# Reading a minibinder interface on a bacterial cadherin domain-containing protein

A tryptophan on a strand of the target marks this binding site. Beside it runs a helix that offers methionine, phenylalanine and leucine, with positively charged side chains around them. The target is a cadherin domain-containing protein from Enterobacteriaceae, and the sequence here may be just one of its domains.

Target sequence: MAYHISIIKVEDRGESVRYKFGPTSSNYDAYDHGLFEINTKTGEITLLKGVTGDVKNNYYMRASFKILTCWRKASLPEKEEWAS

Starting minibinder, 90 residues: DIEEFLELMRELLSQASSVKEFKRNIRDFYTVMKGSPAFRALLKENNFSMEQLEEFLDRFIDEVTSGDIEELVDKAVSQLAELLEKSKNQ

Co-folded model of the target and the binder:
Amino acid sequence: MAYHISIIKVEDRGESVRYKFGPTSSNYDAYDHGLFEINTKTGEITLLKGVTGDVKNNYYMRASFKILTCWRKASLPEKEEWAS
Amino acid sequence: DIEEFLELMRELLSQASSVKEFKRNIRDFYTVMKGSPAFRALLKENNFSMEQLEEFLDRFIDEVTSGDIEELVDKAVSQLAELLEKSKNQ
Repeated sequence: MAYHISIIKVEDRGESVRYKFGPTSSNYDAYDHGLFEINTKTGEITLLKGVTGDVKNNYYMRASFKILTCWRKASLPEKEEWAS
Repeated sequence: DIEEFLELMRELLSQASSVKEFKRNIRDFYTVMKGSPAFRALLKENNFSMEQLEEFLDRFIDEVTSGDIEELVDKAVSQLAELLEKSKNQ
């Protein structure tokens, strides 16, 4: 299955950062997007809300993995994407 | 289901272009798995714990010294699939 996922930073709390994520064509004003949090010092990831209908967390796994990869390079970008 | 999980693992680990990056991707795979209640539940349904997953991944990382990335990914996925099948039948 092919995924195209938009990942957008929505909150920077210093110790943690939150990203919303979902299908690139989705309207983020509705209940479609998910939300995860990354600890800025440890890289720990916590899913806060899954993408609506993504019961197996396939969007989460790819979105959070992409951000964690960036974190390993000392970066927490404002925007990223996954295309597979 | 387990087949879909293993395909996800393959996709994420295949992002690597070096052995060092492959080992890092295994650790990152575990990190994102740990953050997902759905995948933790999937493992539990198959009599496999997050502790067993971590032990397998750590052992696999320790044993890898070199190799083609595609072959390493195939090996990691195949070995985990075998462990999951054995656990499911216990």

The binder's first helix meets target K56, N58, M61, R62, F65 and W82. Its second helix lies along the target helix from Y60 to R72, while the following loop and the start of the third helix sit near target N57. The structures and the effects on binding described here all come from calculation, not experiment. Each trial starts from the best design so far and is compared with it.

## Along the target helix

What does L to T at position 8 do? Predicted binding is stronger. In the binder's first helix, L8 rests against target M61 and R62. T8 keeps that packing and adds hydrogen bonds to target N58 and R62, while binder D1 gains a salt bridge with target K56. A small side chain with both a methyl and a hydroxyl plausibly suits this partly polar spot. T8 is carried forward.

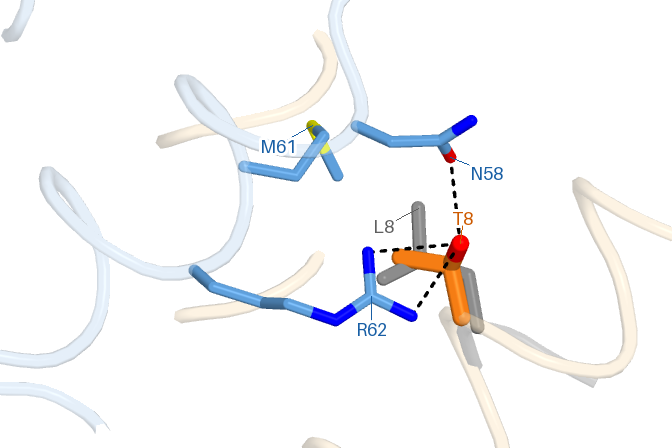
L to T at position 8, with the old side chain gray, the new one orange, and target N58, M61 and R62 blue. Dashes in these pictures mark polar contacts in a single prediction; some don't hold up in repeat predictions, and the text doesn't count them.

How does R to K at position 27 fare? Predicted affinity is about the same. R27, in the binder's second helix, has no lasting contact with the target, and K27 only grazes target R72. Binder D1 loses its salt bridge, but exchanging positive residues at the rim seems to matter little. The binder keeps R27.

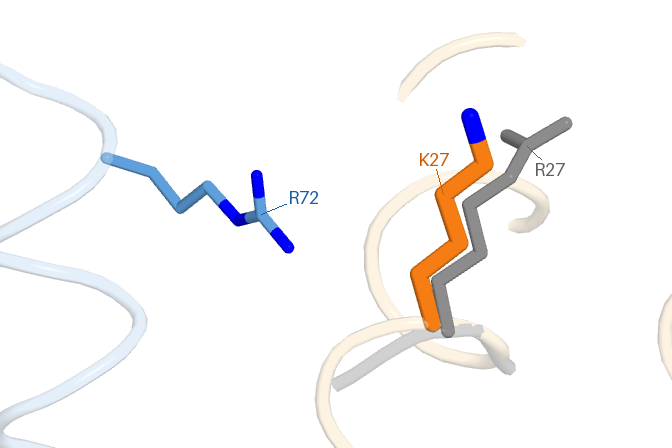
R to K at position 27, shown with target R72.

What follows from F to H at position 5 together with R to D at position 24? The pair brings a predicted gain. In the binder's first helix, H5 reaches target M61, where F5 made no regular contact. In the second, D24 lies against target R72 as R24 did, and adds a salt bridge. Replacing like charges with opposite ones is an appealing explanation, but neither substitution is tested alone, and other contacts shift too. Both are carried forward.

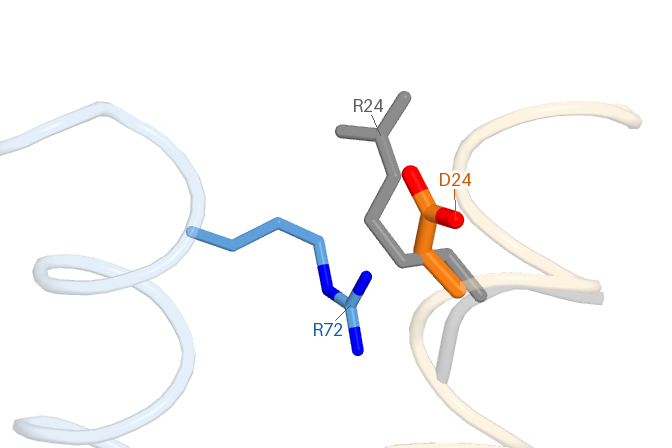
R to D at position 24, shown with target R72.

What about E to Q at position 11? Predicted binding hardly moves. E11, in the binder's first helix, forms a salt bridge with target R62, hydrogen bonds to target W82 and S84, and leans on the tryptophan. Neutral Q11 has only a hydrogen bond to R62, while binder Q15 gains contact with target F65. The contacts do not explain why so little changes. E11 stays.

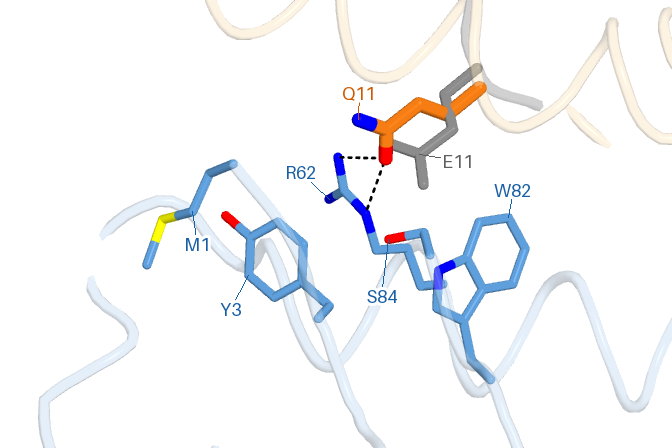
E to Q at position 11, with target M1, Y3, R62, W82 and S84.

What is the effect of M to A at position 33? Predicted affinity increases. M33, in the binder's second helix, presses against target M61, which the short A33 scarcely reaches. Binder H5 switches from target M61 to K56, binder E4 also settles against K56, and binder T8 recovers a hydrogen bond to target N58. Removing bulk may let the first helix seat more comfortably. A33 joins the best design so far.

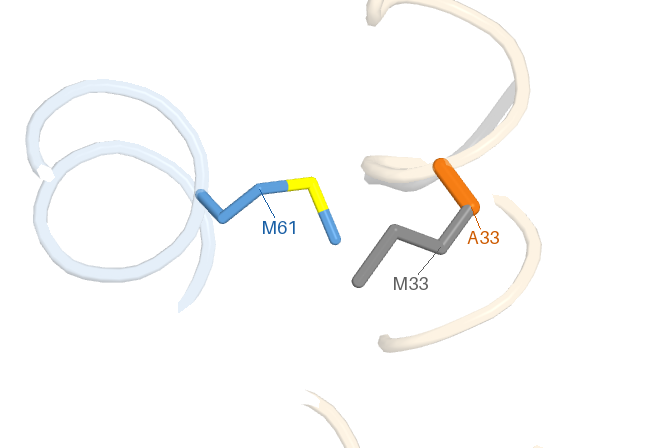
M to A at position 33, shown with target M61.

How does the design respond to V to T at position 32? By the model, it is about as likely to bind. V32, in the binder's second helix, nestles among target M61, S64 and F65. The similarly shaped T32 trades that packing for a hydrogen bond to S64 and keeps the backbone hydrogen bond to target Y60. The exchange may roughly balance, and V32 is retained.

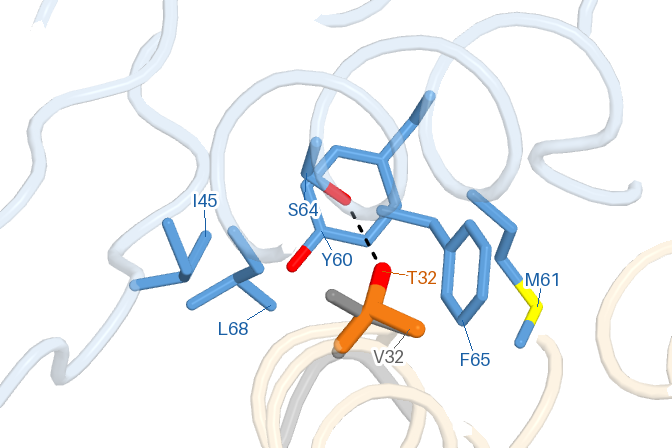
V to T at position 32, with target I45, Y60, M61, S64, F65 and L68.

## Around the rim

What happens with E to W at position 21 plus D to Y at position 24? There is no clear predicted gain or loss. In the binder's second helix, E21 only brushes target K73, whereas W21 spreads over target T69, R72 and K73. Binder Y24 still touches R72 but cannot form the salt bridge of D24. Added packing might offset the lost charge pair, though the effects cannot be separated. Neither substitution is kept.

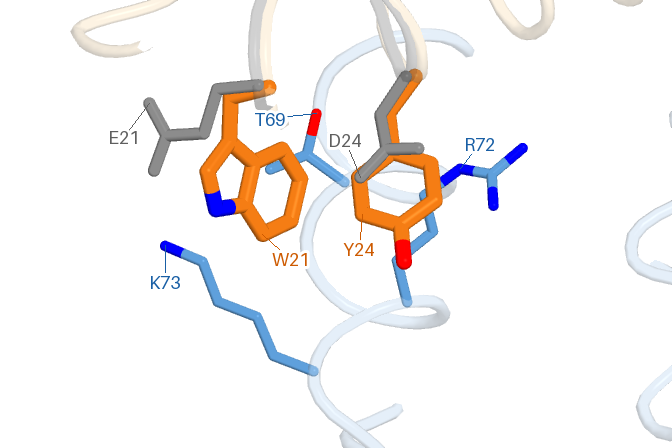
E to W at position 21 and D to Y at position 24, with target T69, R72 and K73.

Where does E to I at position 4 lead? Predicted affinity stays level. E4, early in the binder's first helix, makes a salt bridge with target K56 and a hydrogen bond to target N58. Nonpolar I4 preserves only the packing against K56, suggesting that those polar links add little overall. E4 remains.

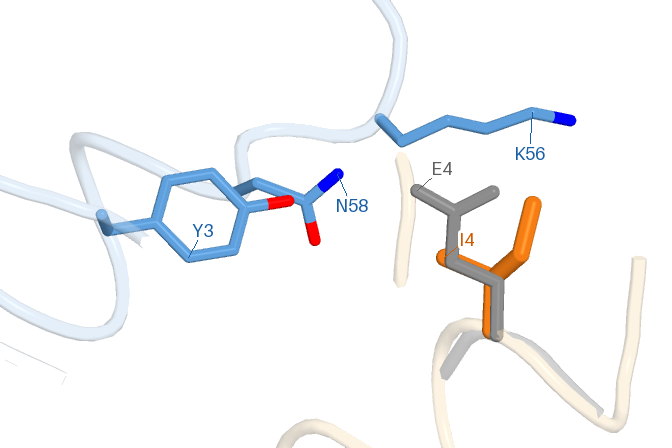
E to I at position 4, with target Y3, K56 and N58.

And Q to M at position 15? Predicted binding is much as before. Either side chain lies against target F65 and W82 from the binder's first helix. Methionine generally suits aromatic neighbors, but here it finds no new partner, and binder E11 loses its packing with target R62 and its hydrogen bond to W82. The design keeps Q15.

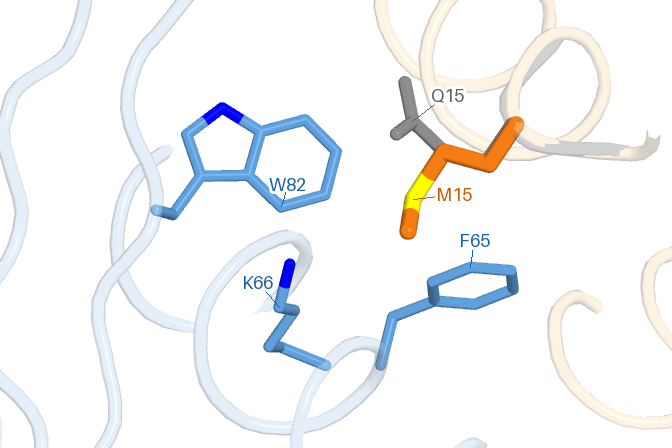
Q to M at position 15, with target F65, K66 and W82.

What comes of D to K at position 1? The charge reversal leaves predicted affinity essentially unchanged. D1, at the binder's tip, forms a salt bridge with target K56, while K1 finds no stable partner. A charge pair at a chain end is often mobile and exposed to water, which may make it cheap to lose. K1 is not adopted.

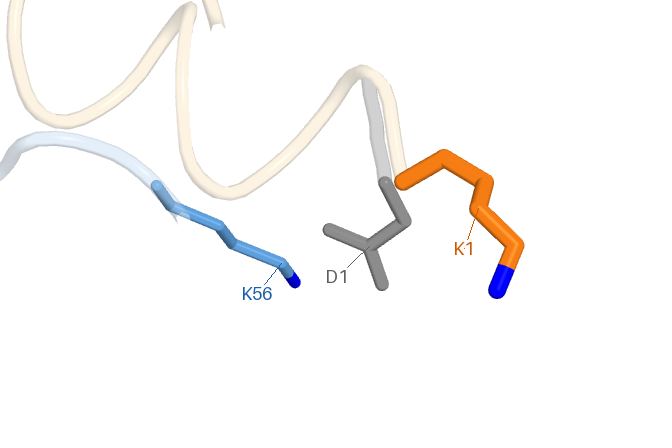
D to K at position 1, shown with target K56.

How does S to N at position 36 turn out? The variant is neither more nor less likely to bind, by the model. Binder loop residue S36 touches target N57 and Y60 and hydrogen bonds to N57. N36 does the same, and also reaches target M61 and hydrogen bonds to the backbone of target K56. However, binder P37 lets go of target L47, and binder A38 of N57, perhaps cancelling the additions. S36 stays.

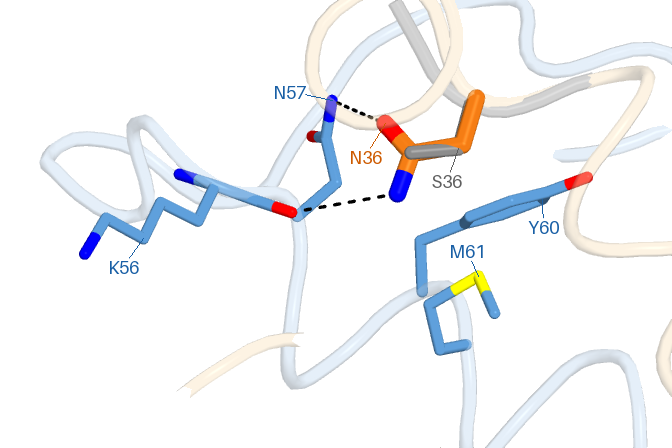
S to N at position 36, with target K56, N57, Y60 and M61.

## Beside the aromatic patch

What do E to D at position 11 and G to A at position 35 do together? Predicted binding holds steady. The shorter binder D11 retains the salt bridge with target R62 but loses hold of target W82 and S84. At the end of the binder's second helix, A35 rests on target I45, which G35 only skimmed. These changes may be minor or may offset each other. Neither is carried forward.

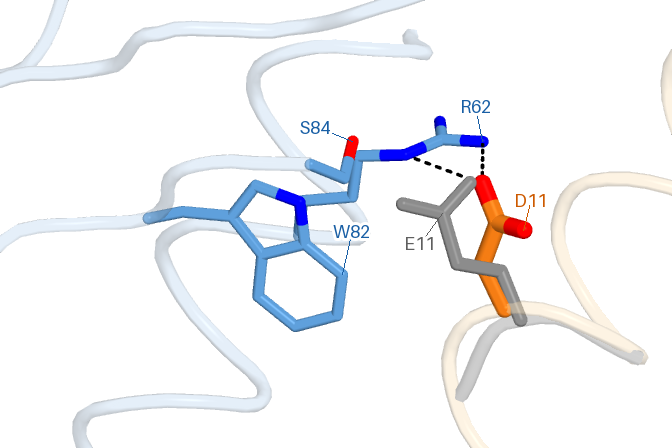
E to D at position 11, with target R62, W82 and S84.

What about L to D at position 12? Predicted binding is weaker. From the binder's first helix, L12 fits against target R62, F65 and W82, whereas D12 touches only F65. Binder E4 also shifts, losing its salt bridge with target K56. A short, charged side chain probably covers the aromatic surface poorly and is costly to remove from water. L12 is retained.

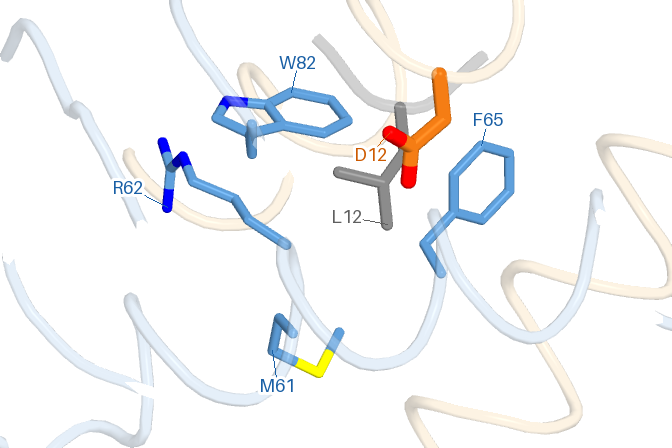
L to D at position 12, with target M61, R62, F65 and W82.

How does N to D at position 25 compare? Predicted affinity shows no real change. In the binder's second helix, N25 and D25 each sit against target F65. Their nearly identical shapes may matter more here than their difference in charge. The binder keeps N25.

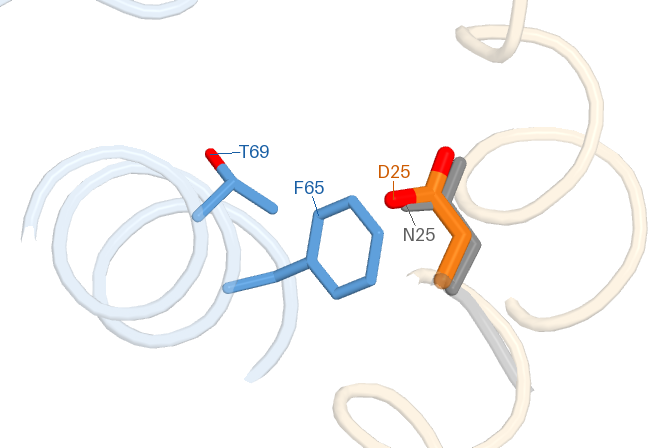
N to D at position 25, with target F65 and T69.

## From the target's K56 loop to R72

What results from E to R at position 4? The model finds binding about equally likely. Binder R4 gives up the salt bridge to target K56 and the hydrogen bond to target N58, making only glancing contact with these and with target M1 and Y3. As with isoleucine, the inference is that this position contributes little. E4 stays in place.

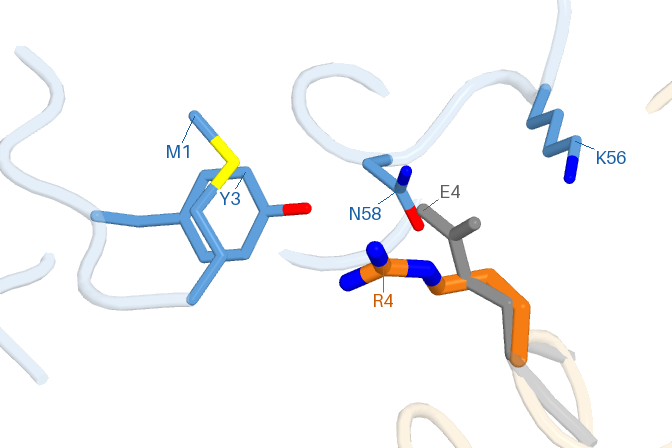
E to R at position 4, with target M1, Y3, K56 and N58.

What does T to Y at position 8 bring? Predicted binding is comparable. Binder Y8 still lies against target M61, but lacks the hydrogen bonds of T8 to target N58 and R62, as well as its packing with R62. Those bonds alone therefore seem unable to account for threonine's advantage over leucine, and the contacts leave tyrosine's result unexplained. T8 remains.

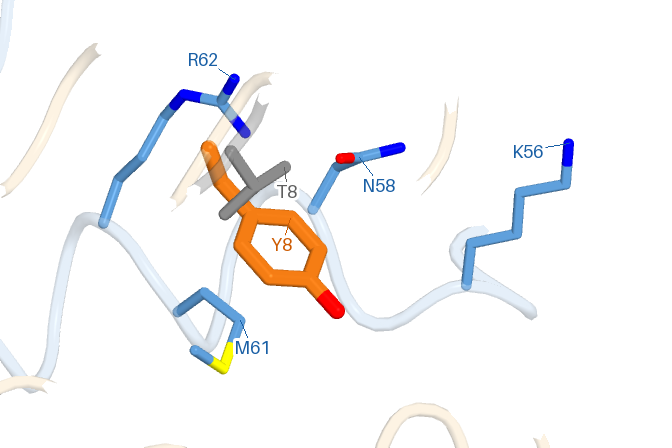
T to Y at position 8, with target K56, N58, M61 and R62.

How does F to W at position 29 fare? Predicted affinity is little altered. F29, in the binder's second helix, contacts target M61. The larger W29 only brushes target M61 and F65, while binder L12 picks up contact with M61, possibly compensating. F29 is kept.

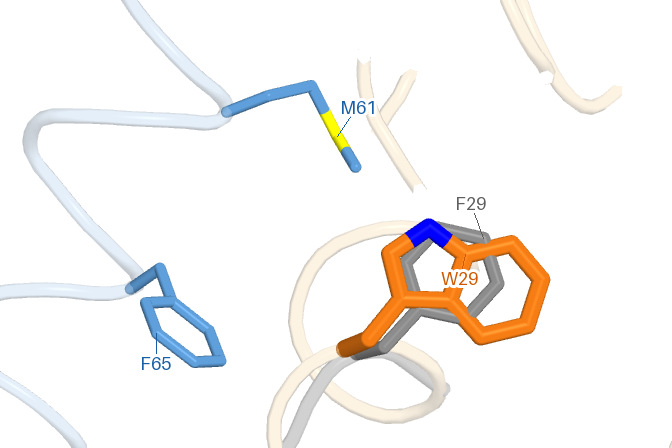
F to W at position 29, with target M61 and F65.

What is the effect of D to W at position 28? The predicted loss is large. D28, in the binder's second helix, lies against target F65 and L68 and forms a salt bridge with target R72. W28 keeps that packing and reaches target I45, but the bridge is gone, and binder E11 and D24 also lose contacts. The missing charge, the added bulk or both probably disturb the fit. D28 stays.

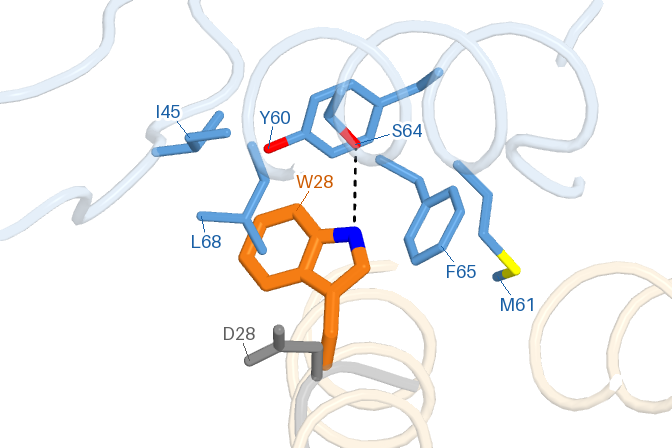
D to W at position 28, with the old binder laid onto the new pose and target I45, Y60, M61, S64, F65 and L68 drawn.

## The whole interface

The best design overall carries H5, T8, D24 and A33. Its predicted binding is far stronger than that of the starting design, and its interface is modelled with confidence.

Final sequence: DIEEHLETMRELLSQASSVKEFKDNIRDFYTVAKGSPAFRALLKENNFSMEQLEEFLDRFIDEVTSGDIEELVDKAVSQLAELLEKSKNQ

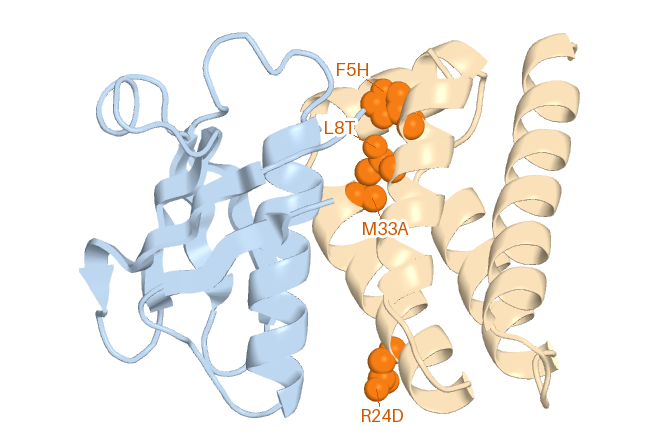
The final complex, with the target pale blue, the binder pale orange, and side chains that differ from the start as orange spheres.

The predictions favor a binder that covers the target's nonpolar M61, F65, L68 and W82 while offering negative charge to target R72. Binder positions 12 and 28 appear most important: a hydrophobic side chain such as leucine at 12, and a compact acid at 28. Aspartate at 12 and, above all, tryptophan at 28 are the choices to avoid.

Near target M61, the predictions prefer small alanine to methionine at binder position 33, and threonine to leucine at 8, where tyrosine does about as well as threonine. Binder H5 and D24 are supported only as a pair. Binder positions 1, 4, 11, 15, 25, 27, 29, 32 and 36 tolerate the substitutions tried, so a contact added or lost there is not in itself a reason to expect a change in affinity.